Substitutions in a nanobody against a Flavobacteriaceae lipocalin-like domain-containing protein

The target, a lipocalin-like domain-containing protein from Flavobacteriaceae (possibly one domain of it): MKQLLFFGLIMFQSIAFSQIEMVSGTYQFSFEGSNGTFGETIILHPNGSFNIHSVKKLDGSNPPEINAYGRGTWKLDKKIVYFTATDADFDAKFTLNLNHTQARFHTKSHRDTTNREMATTIQIIKSDISWLVGRKLIKQ

The starting nanobody, numbered sequentially along its chain: QVQLVETGGGLVQPGGSLRLSCTASGFISSNNPMTWYRQAPGKQRELVAVIQGGSGKANYTDSVRGRFTISRDNTKNMVYLQMNSLKPEDTAVYYCNVNFWGSWGQGTQVTVSS

Backbone model:
């Protein structure tokens, strides 16, 4: 009984580390248009924290480059990444608020042997930050 | 699209006070942060103050901390900047912004001069 429960706990921890390892990482979106470029980088750290950096470089803009930074915690439930931030996460640099933001995680099947580029991604499906909704970020 | 109109700028002596207002039109979530930026001649636009939507937590750049106060009225989609103990180095065009992206307004000129 005790040894079976102990082995069961080890298996749960191994499964949790595998899910964290699969989802954790750096995800990027970039777009190069006629009027400028913009992009987002989201880092999902294994310890459950995240960082986001958004950059917009618009031709003829002043300033020509605008940067916004955010941070907080993330968790995975099924295939949805949930983003949360508290007052401790905000300061004069970290002002971007990802509360109520959710992203769908998608990855290549283990049995897919094709060389097609089927990237691991997160796609923003909900956010109070309207310009983030629909962004598909590719794991680096 | 969000459109922004800044008002309340003017000429004031050192040590004086001004209150800036910003009216935002269009859809704005009450959770979106609202910000004030400024741009002095020959310098890049810099963040001055931010107020978070949910908690109402405010953060300031070091040069204005203790002198400026940001506040918001979500029912009117307005953000304010109370500027006290003004210094000549506060001379700039002041801009508000919502959600850190989108269009900039015309701004409002603040000039601190004896």
């Amino acid at each position: 009984m005790k040894q079976l429960l102990f082995f069961g706990l080890i298996m749960f921890q191994s499964i949790a580390f595998s899910q964290i390892e699969m989802v954790s990482g750096t995800y990027q979106f970039s777009f190069e248009g006629s009027n400028g470029t913009f992009g987002e980088t989201i880092i999902l750290h294994p310890n459950g924290s995240f960082n986001i950096h958004s950059v917009k470089k618009l031709d003829g803009s002043n300033p020509p480059e605008i940067n916004a930074y955010g941070r907080g915690t993330w968790k995975l439930d099924k295939k949805i990444v949930y983003f949360t931030a508290t007052d401790a996460d905000f300061d004069a640099k970290f002002t971007l608020n990802l509360n109520h933001t959710q992203a769908r995680f998608h990855t290549k099947s283990h049995r897919d042997t094709t060389n097609r580029e089927m990237a691991t991604t997160i796609q923003i499906i909900k956010s109070d930050i309207s310009w983030l909704v629909g962004r598909k970020l590719i794991k680096q | 699209q969000v459109q922004l109109v800044e008002t309340g700028g003017g000429l004031v002596q050192p040590g004086g006070s001004l209150r800036l207002s910003c009216t935002a039109s269009g859809f704005i979530s009450s959770n979106n942060p609202m910000t004030w930026y400024r741009q002095a001649p020959g310098k890049q636009r810099e963040l001055v103050a931010v107020i978070q939507g949910g908690s109402g937590k405010a953060n300031y750049t070091d040069s204005v901390r203790g002198r400026f106060t940001i506040s918001r009225d979500n029912t009117k989609n307005m953000v304010y900047l109370q500027m006290n103990s003004l210094k000549p180095e506060d001379t700039a065009v002041y801009y508000c912004n919502v959600n850190f992206w989108g269009s900039w307004g015309q701004g409002t000129q603040v000039t601190v001069s004896s």

All structures and binding effects described here are predicted by computation, not measured in a laboratory.

1. What does K57E, in the nanobody's CDR2, do to the starting design? The modelled interface deteriorates sharply. K57 lies against target D87 and hydrogen-bonds to the target backbone at D87 and F90, whereas the glutamate candidate has no reliable docked position. Glutamate cannot donate those bonds, and its negative charge is probably unwelcome beside D87. The starting design remains the parent, the best design so far and the one on which a candidate is built.

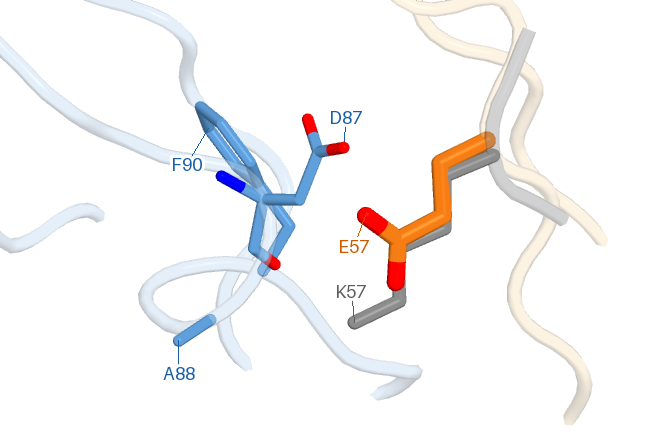
K57E beside target D87, A88 and F90, with the old side chain in gray, the new one in orange and target residues in blue. Throughout, dashed lines are the polar contacts of just the one model drawn; a bond that most other predictions lack is treated as absent in the text.

2. How does P33Y, in CDR1, fare? It comes out far behind the parent in the prediction. P33 only grazes target T95 and N97, and with tyrosine there the nanobody cannot be placed with confidence. The large ring may not fit, or the loop may depend on proline's rigidity.

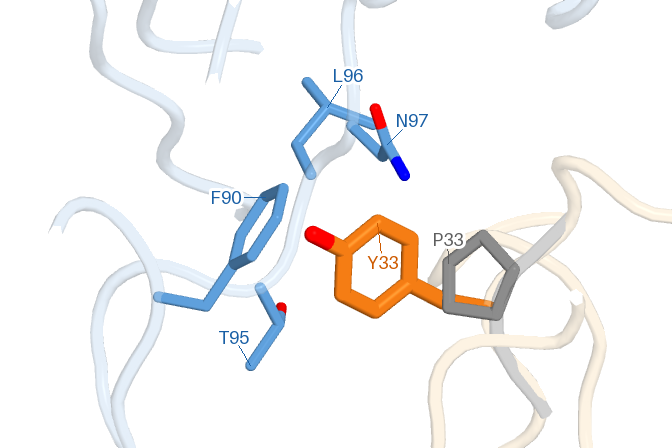
P33Y laid onto the parent's pose, with target F90, T95, L96 and N97.

3. What happens with S29Q, also in CDR1? The modelled interface deteriorates. The small serine rests against target D128, while glutamine finds no lasting partner on the target. Its longer, more flexible side chain may be a poor match for so close a neighbour.

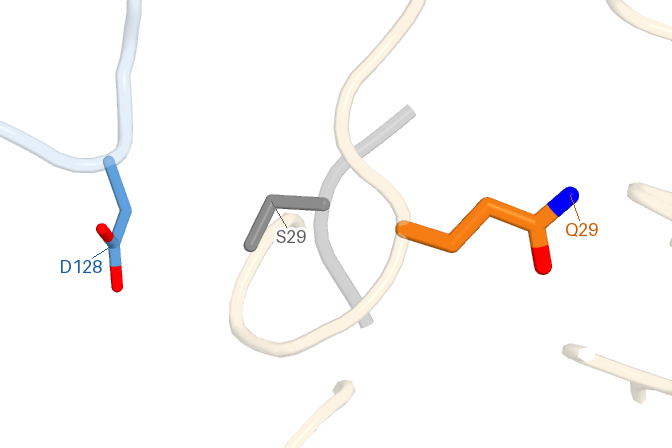
S29Q shown with target D128.

4. And S29N, at the same position? This candidate comes out ahead in the prediction. Asparagine keeps the contact with target D128 and adds a hydrogen bond to it, although nanobody N31 loses its bond to target H100. One methylene shorter than glutamine, asparagine seems to hold its amide at a suitable distance from the aspartate. S29N is carried forward in the new parent.

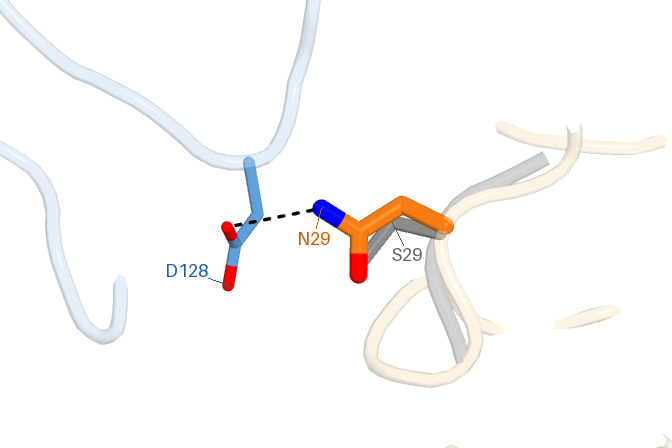
S29N shown with target D128.

5. What is the effect of N31D, further along CDR1? The candidate falls far behind its parent in the prediction. N31 touches target D128 and hydrogen-bonds to it, but with aspartate no dependable complex emerges. The shape hardly changes, so the likely trouble is the exchange of a hydrogen-bond donor for a negative charge next to an acidic residue.

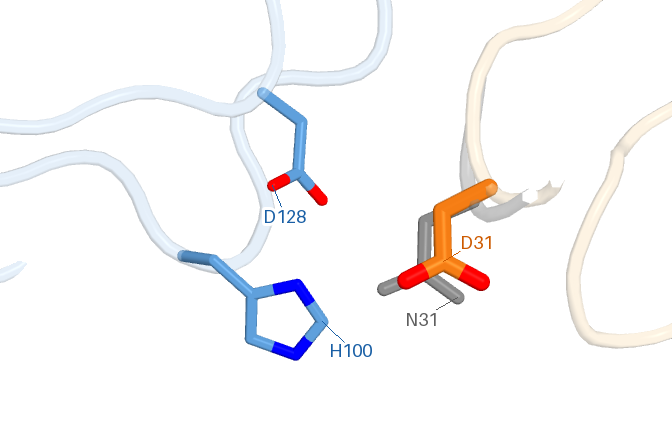
N31D with target H100 and D128.

6. How does the neighbouring position respond to N32D? The modelled interface deteriorates greatly. Nanobody N32 forms a hydrogen bond to the backbone of target D128, and after the substitution the docking becomes uncertain. An amide can donate to a backbone carbonyl and a carboxylate cannot, which may account for the loss.

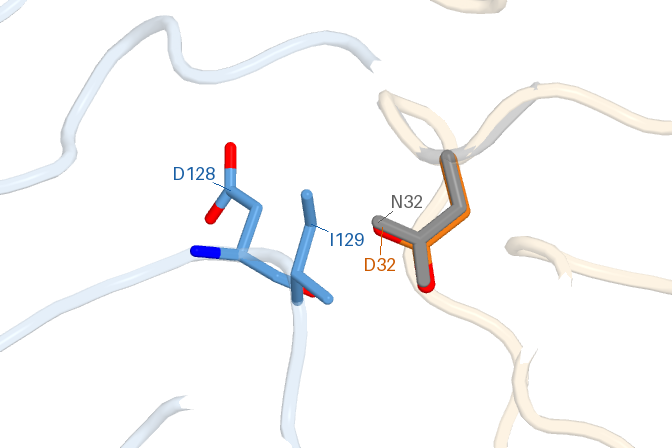
N32D superimposed on the parent's pose, beside target D128 and I129.

7. What about N31K, which brings a positive charge into CDR1? It comes out far behind in the prediction. The parent's hydrogen bond from N31 to target D128 gives way to a complex with no settled arrangement. Lysine could in principle pair with aspartate, but since both charges fare badly here, the position appears to need a compact, neutral amide.

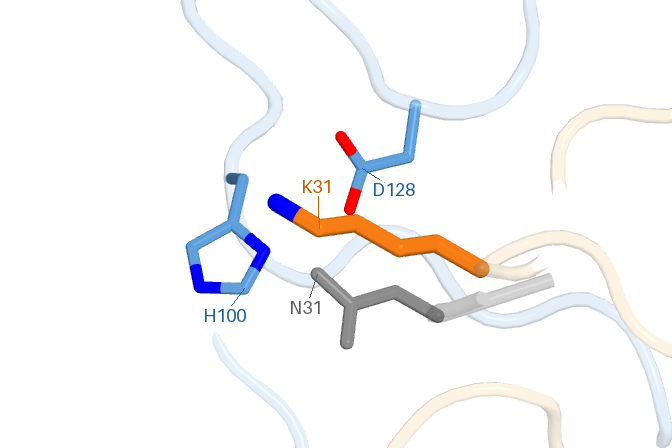
N31K with target H100 and D128.

8. Where does N29R leave the design? Far behind the parent in the prediction. N29 sits against target D128 and hydrogen-bonds to it, whereas the arginine candidate finds no convincing fit. Together with the glutamate result, this suggests that position 29 disfavors long side chains, even one whose charge complements the target.

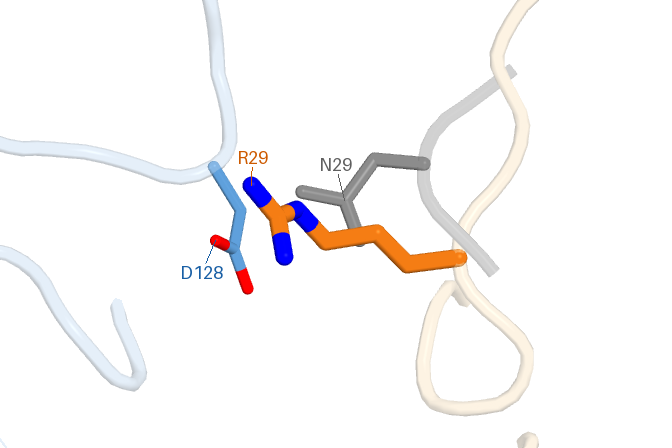
N29R shown with target D128.

9. What follows from S55G, in CDR2? The modelled interface deteriorates. S55 hydrogen-bonds to target D87, while glycine keeps no consistent contact with the target. The missing hydroxyl is the simplest explanation, though a more flexible loop could also contribute.

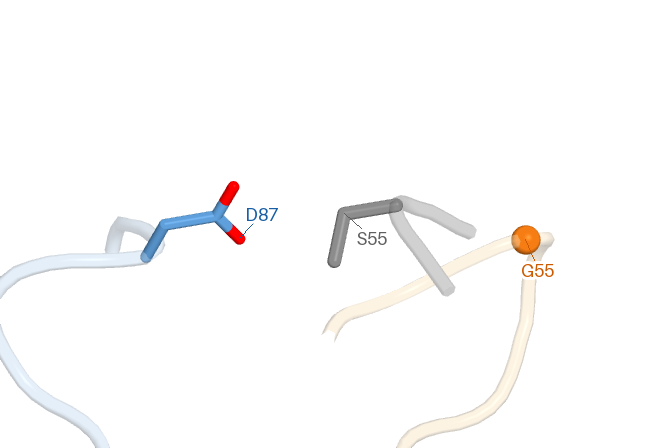
S55G shown with target D87.

10. How does P33L compare with the parent? It comes out far behind in the prediction. Proline's light touch on target T95 and N97 is replaced by an uncertain placement of the whole nanobody. Leucine and tyrosine are both bulkier than proline and both free the backbone, so crowding and altered loop shape each remain plausible causes.

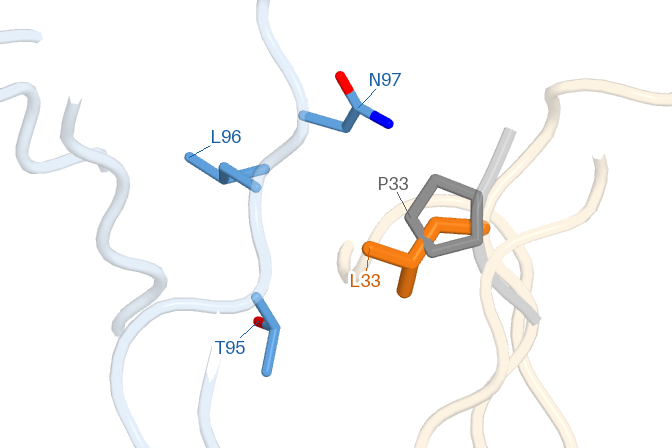
P33L laid onto the parent's pose, with target T95, L96 and N97.

11. What does N32G do in CDR1? The modelled interface deteriorates severely. Glycine loses the bond to the backbone of target D128 and makes no stable contact in its place, and nanobody N29 also loses its hydrogen bond to D128. The N32 side chain may therefore help hold the surrounding loop in position as well as making a bond of its own.

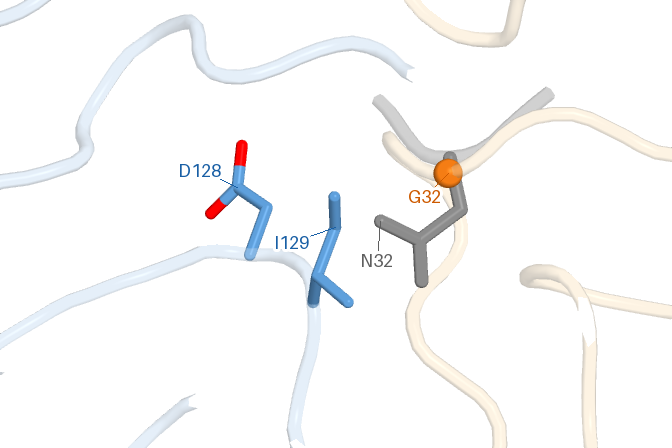
N32G with target D128 and I129.

12. What comes of W101Q, in CDR3? The modelled interface improves greatly. The tryptophan lies against target F38, V55, K56 and W131, while glutamine only brushes K56 and W131. Elsewhere, nanobody P33, Y37 and Q44 gain contacts with target N97, I66 and P63, respectively. In exchange, nanobody Q39 loses its hydrogen bond to target N62, and nanobody R45 and F100 part from target P63 and T95, respectively. Glutamine's own contacts do not explain the gain. One possibility is that removing the bulky ring lets the nanobody settle differently against the target. This candidate, S29N+W101Q relative to the start, becomes the parent.

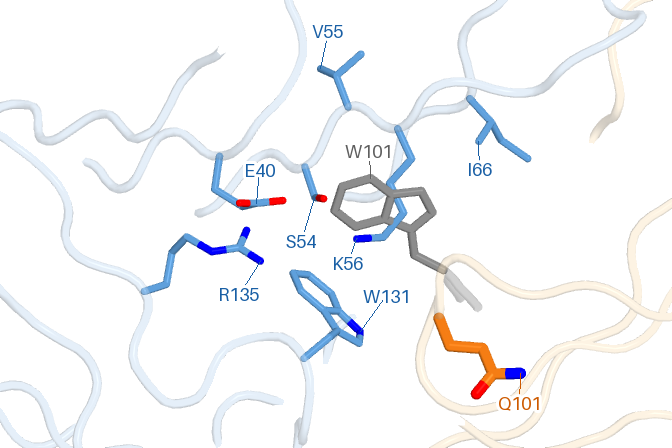
W101Q among target E40, S54, V55, K56, I66, W131 and R135.

13. How does N32D behave in this new parent? Once again it comes out far behind in the prediction. N32 still bonds to the backbone of target D128, and the aspartate candidate again lacks a trustworthy docked structure. The apparent need for a neutral hydrogen-bond donor here survives the change in CDR3.

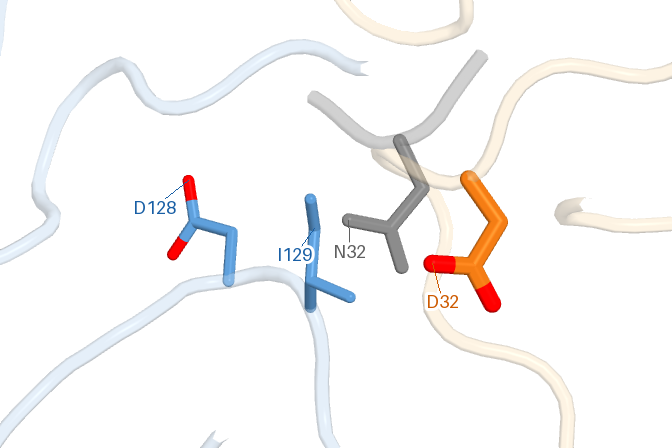
N32D with target D128 and I129.

14. What is the result of N99L, in CDR3? The modelled interface deteriorates sharply. N99 hydrogen-bonds to the backbone of target D128, rests on target I129 and bonds through its own backbone to target W131. With leucine, no arrangement of the complex is predicted reliably. Leucine is similar in size but has no polar group, so it probably leaves the target backbone without a partner.

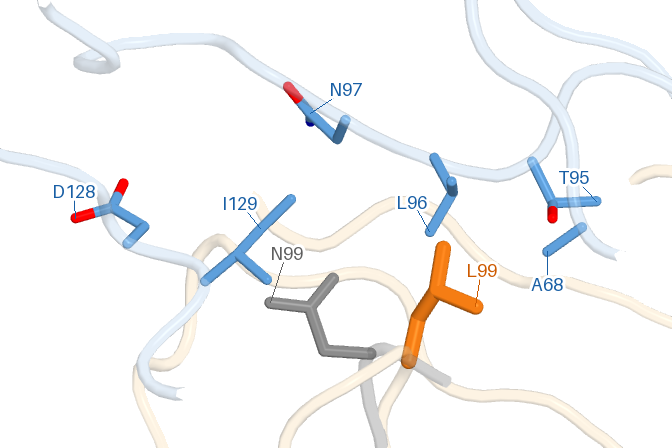
N99L superimposed on the parent's pose, with target A68, T95, L96, N97, D128 and I129.

15. And F100G, one residue along? The candidate lands far behind the parent in the prediction. F100 nestles among target S54, K56, I66, N67, A68 and W131, with a backbone hydrogen bond to W131. Glycine merely skims K56, I66, A68 and W131. In the nanobody framework, Y37 loses target I66, and R45 trades target L58 and I66 for P63. The phenyl ring seems to be an anchor that also keeps the framework seated.

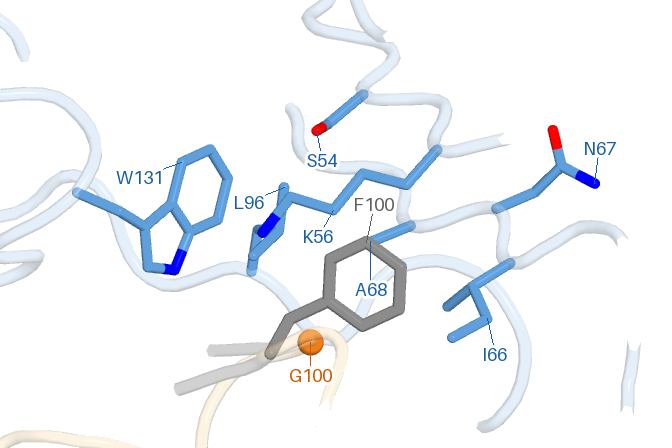
F100G among target S54, K56, I66, N67, A68, L96 and W131.

16. What does N59L, in CDR2, bring? The modelled interface deteriorates by a wide margin. N59 contacts target D91, and leucine touches both D91 and F90. Nanobody N31 and F100 gain packing against target D128 and T95, respectively, but nanobody P33 loses target N97, and nanobody R45 loses target L58 and I66. The local contacts do not explain so large a setback. A nonpolar group beside an aspartate, or a shift in the nanobody's seating, may be responsible. The parent is kept.

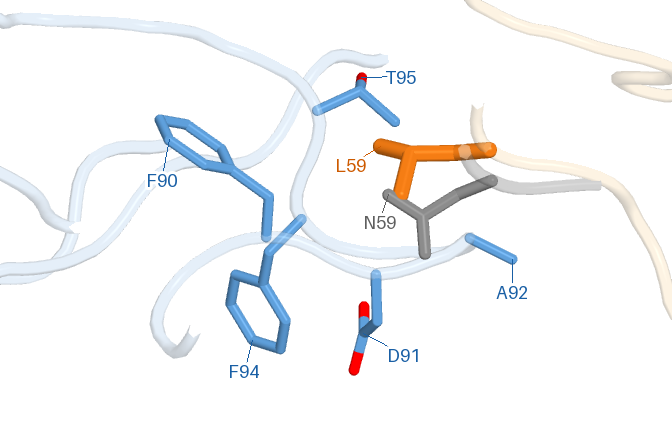
N59L with target F90, D91, A92, F94 and T95.

The best design overall is S29N+W101Q, which comes out far ahead of the start in the prediction and has a confidently modelled interface.

Its sequence: QVQLVETGGGLVQPGGSLRLSCTASGFINSNNPMTWYRQAPGKQRELVAVIQGGSGKANYTDSVRGRFTISRDNTKNMVYLQMNSLKPEDTAVYYCNVNFQGSWGQGTQVTVSS

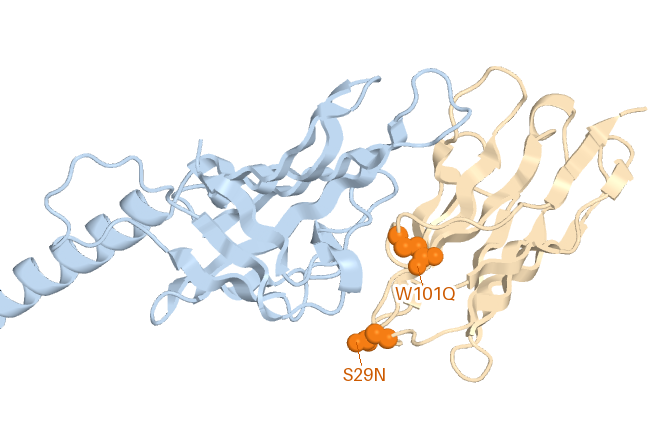
The whole final complex, with the target in pale blue, the nanobody in pale orange and the side chains from S29N+W101Q as orange spheres.

What, then, does this target want from a binder? Around target D128, the predictions favor short, neutral hydrogen-bonding side chains: asparagine at nanobody positions 29, 31, 32 and 99, with proline kept at 33. In CDR2 they favor S55 and K57 as partners for target D87, and asparagine over leucine at 59, beside target D91. Nanobody Q52, which no candidate alters, adds hydrogen bonds to target N97 and the backbone of T95.

The nonpolar part of the modelled interface centres on the aromatic ring of nanobody F100, near target I66, A68 and W131, with framework Y37, R45 and W104 also meeting target I66. At nanobody position 101, a lightly touching glutamine is strongly favored over tryptophan, so a residue with many contacts can still be worth replacing.

The predictions argue against acidic side chains at nanobody positions 31, 32 and 57, long ones at 29 and 31, bulky ones at 33, leucine at 59 and 99, and glycine at 32, 55 and 100.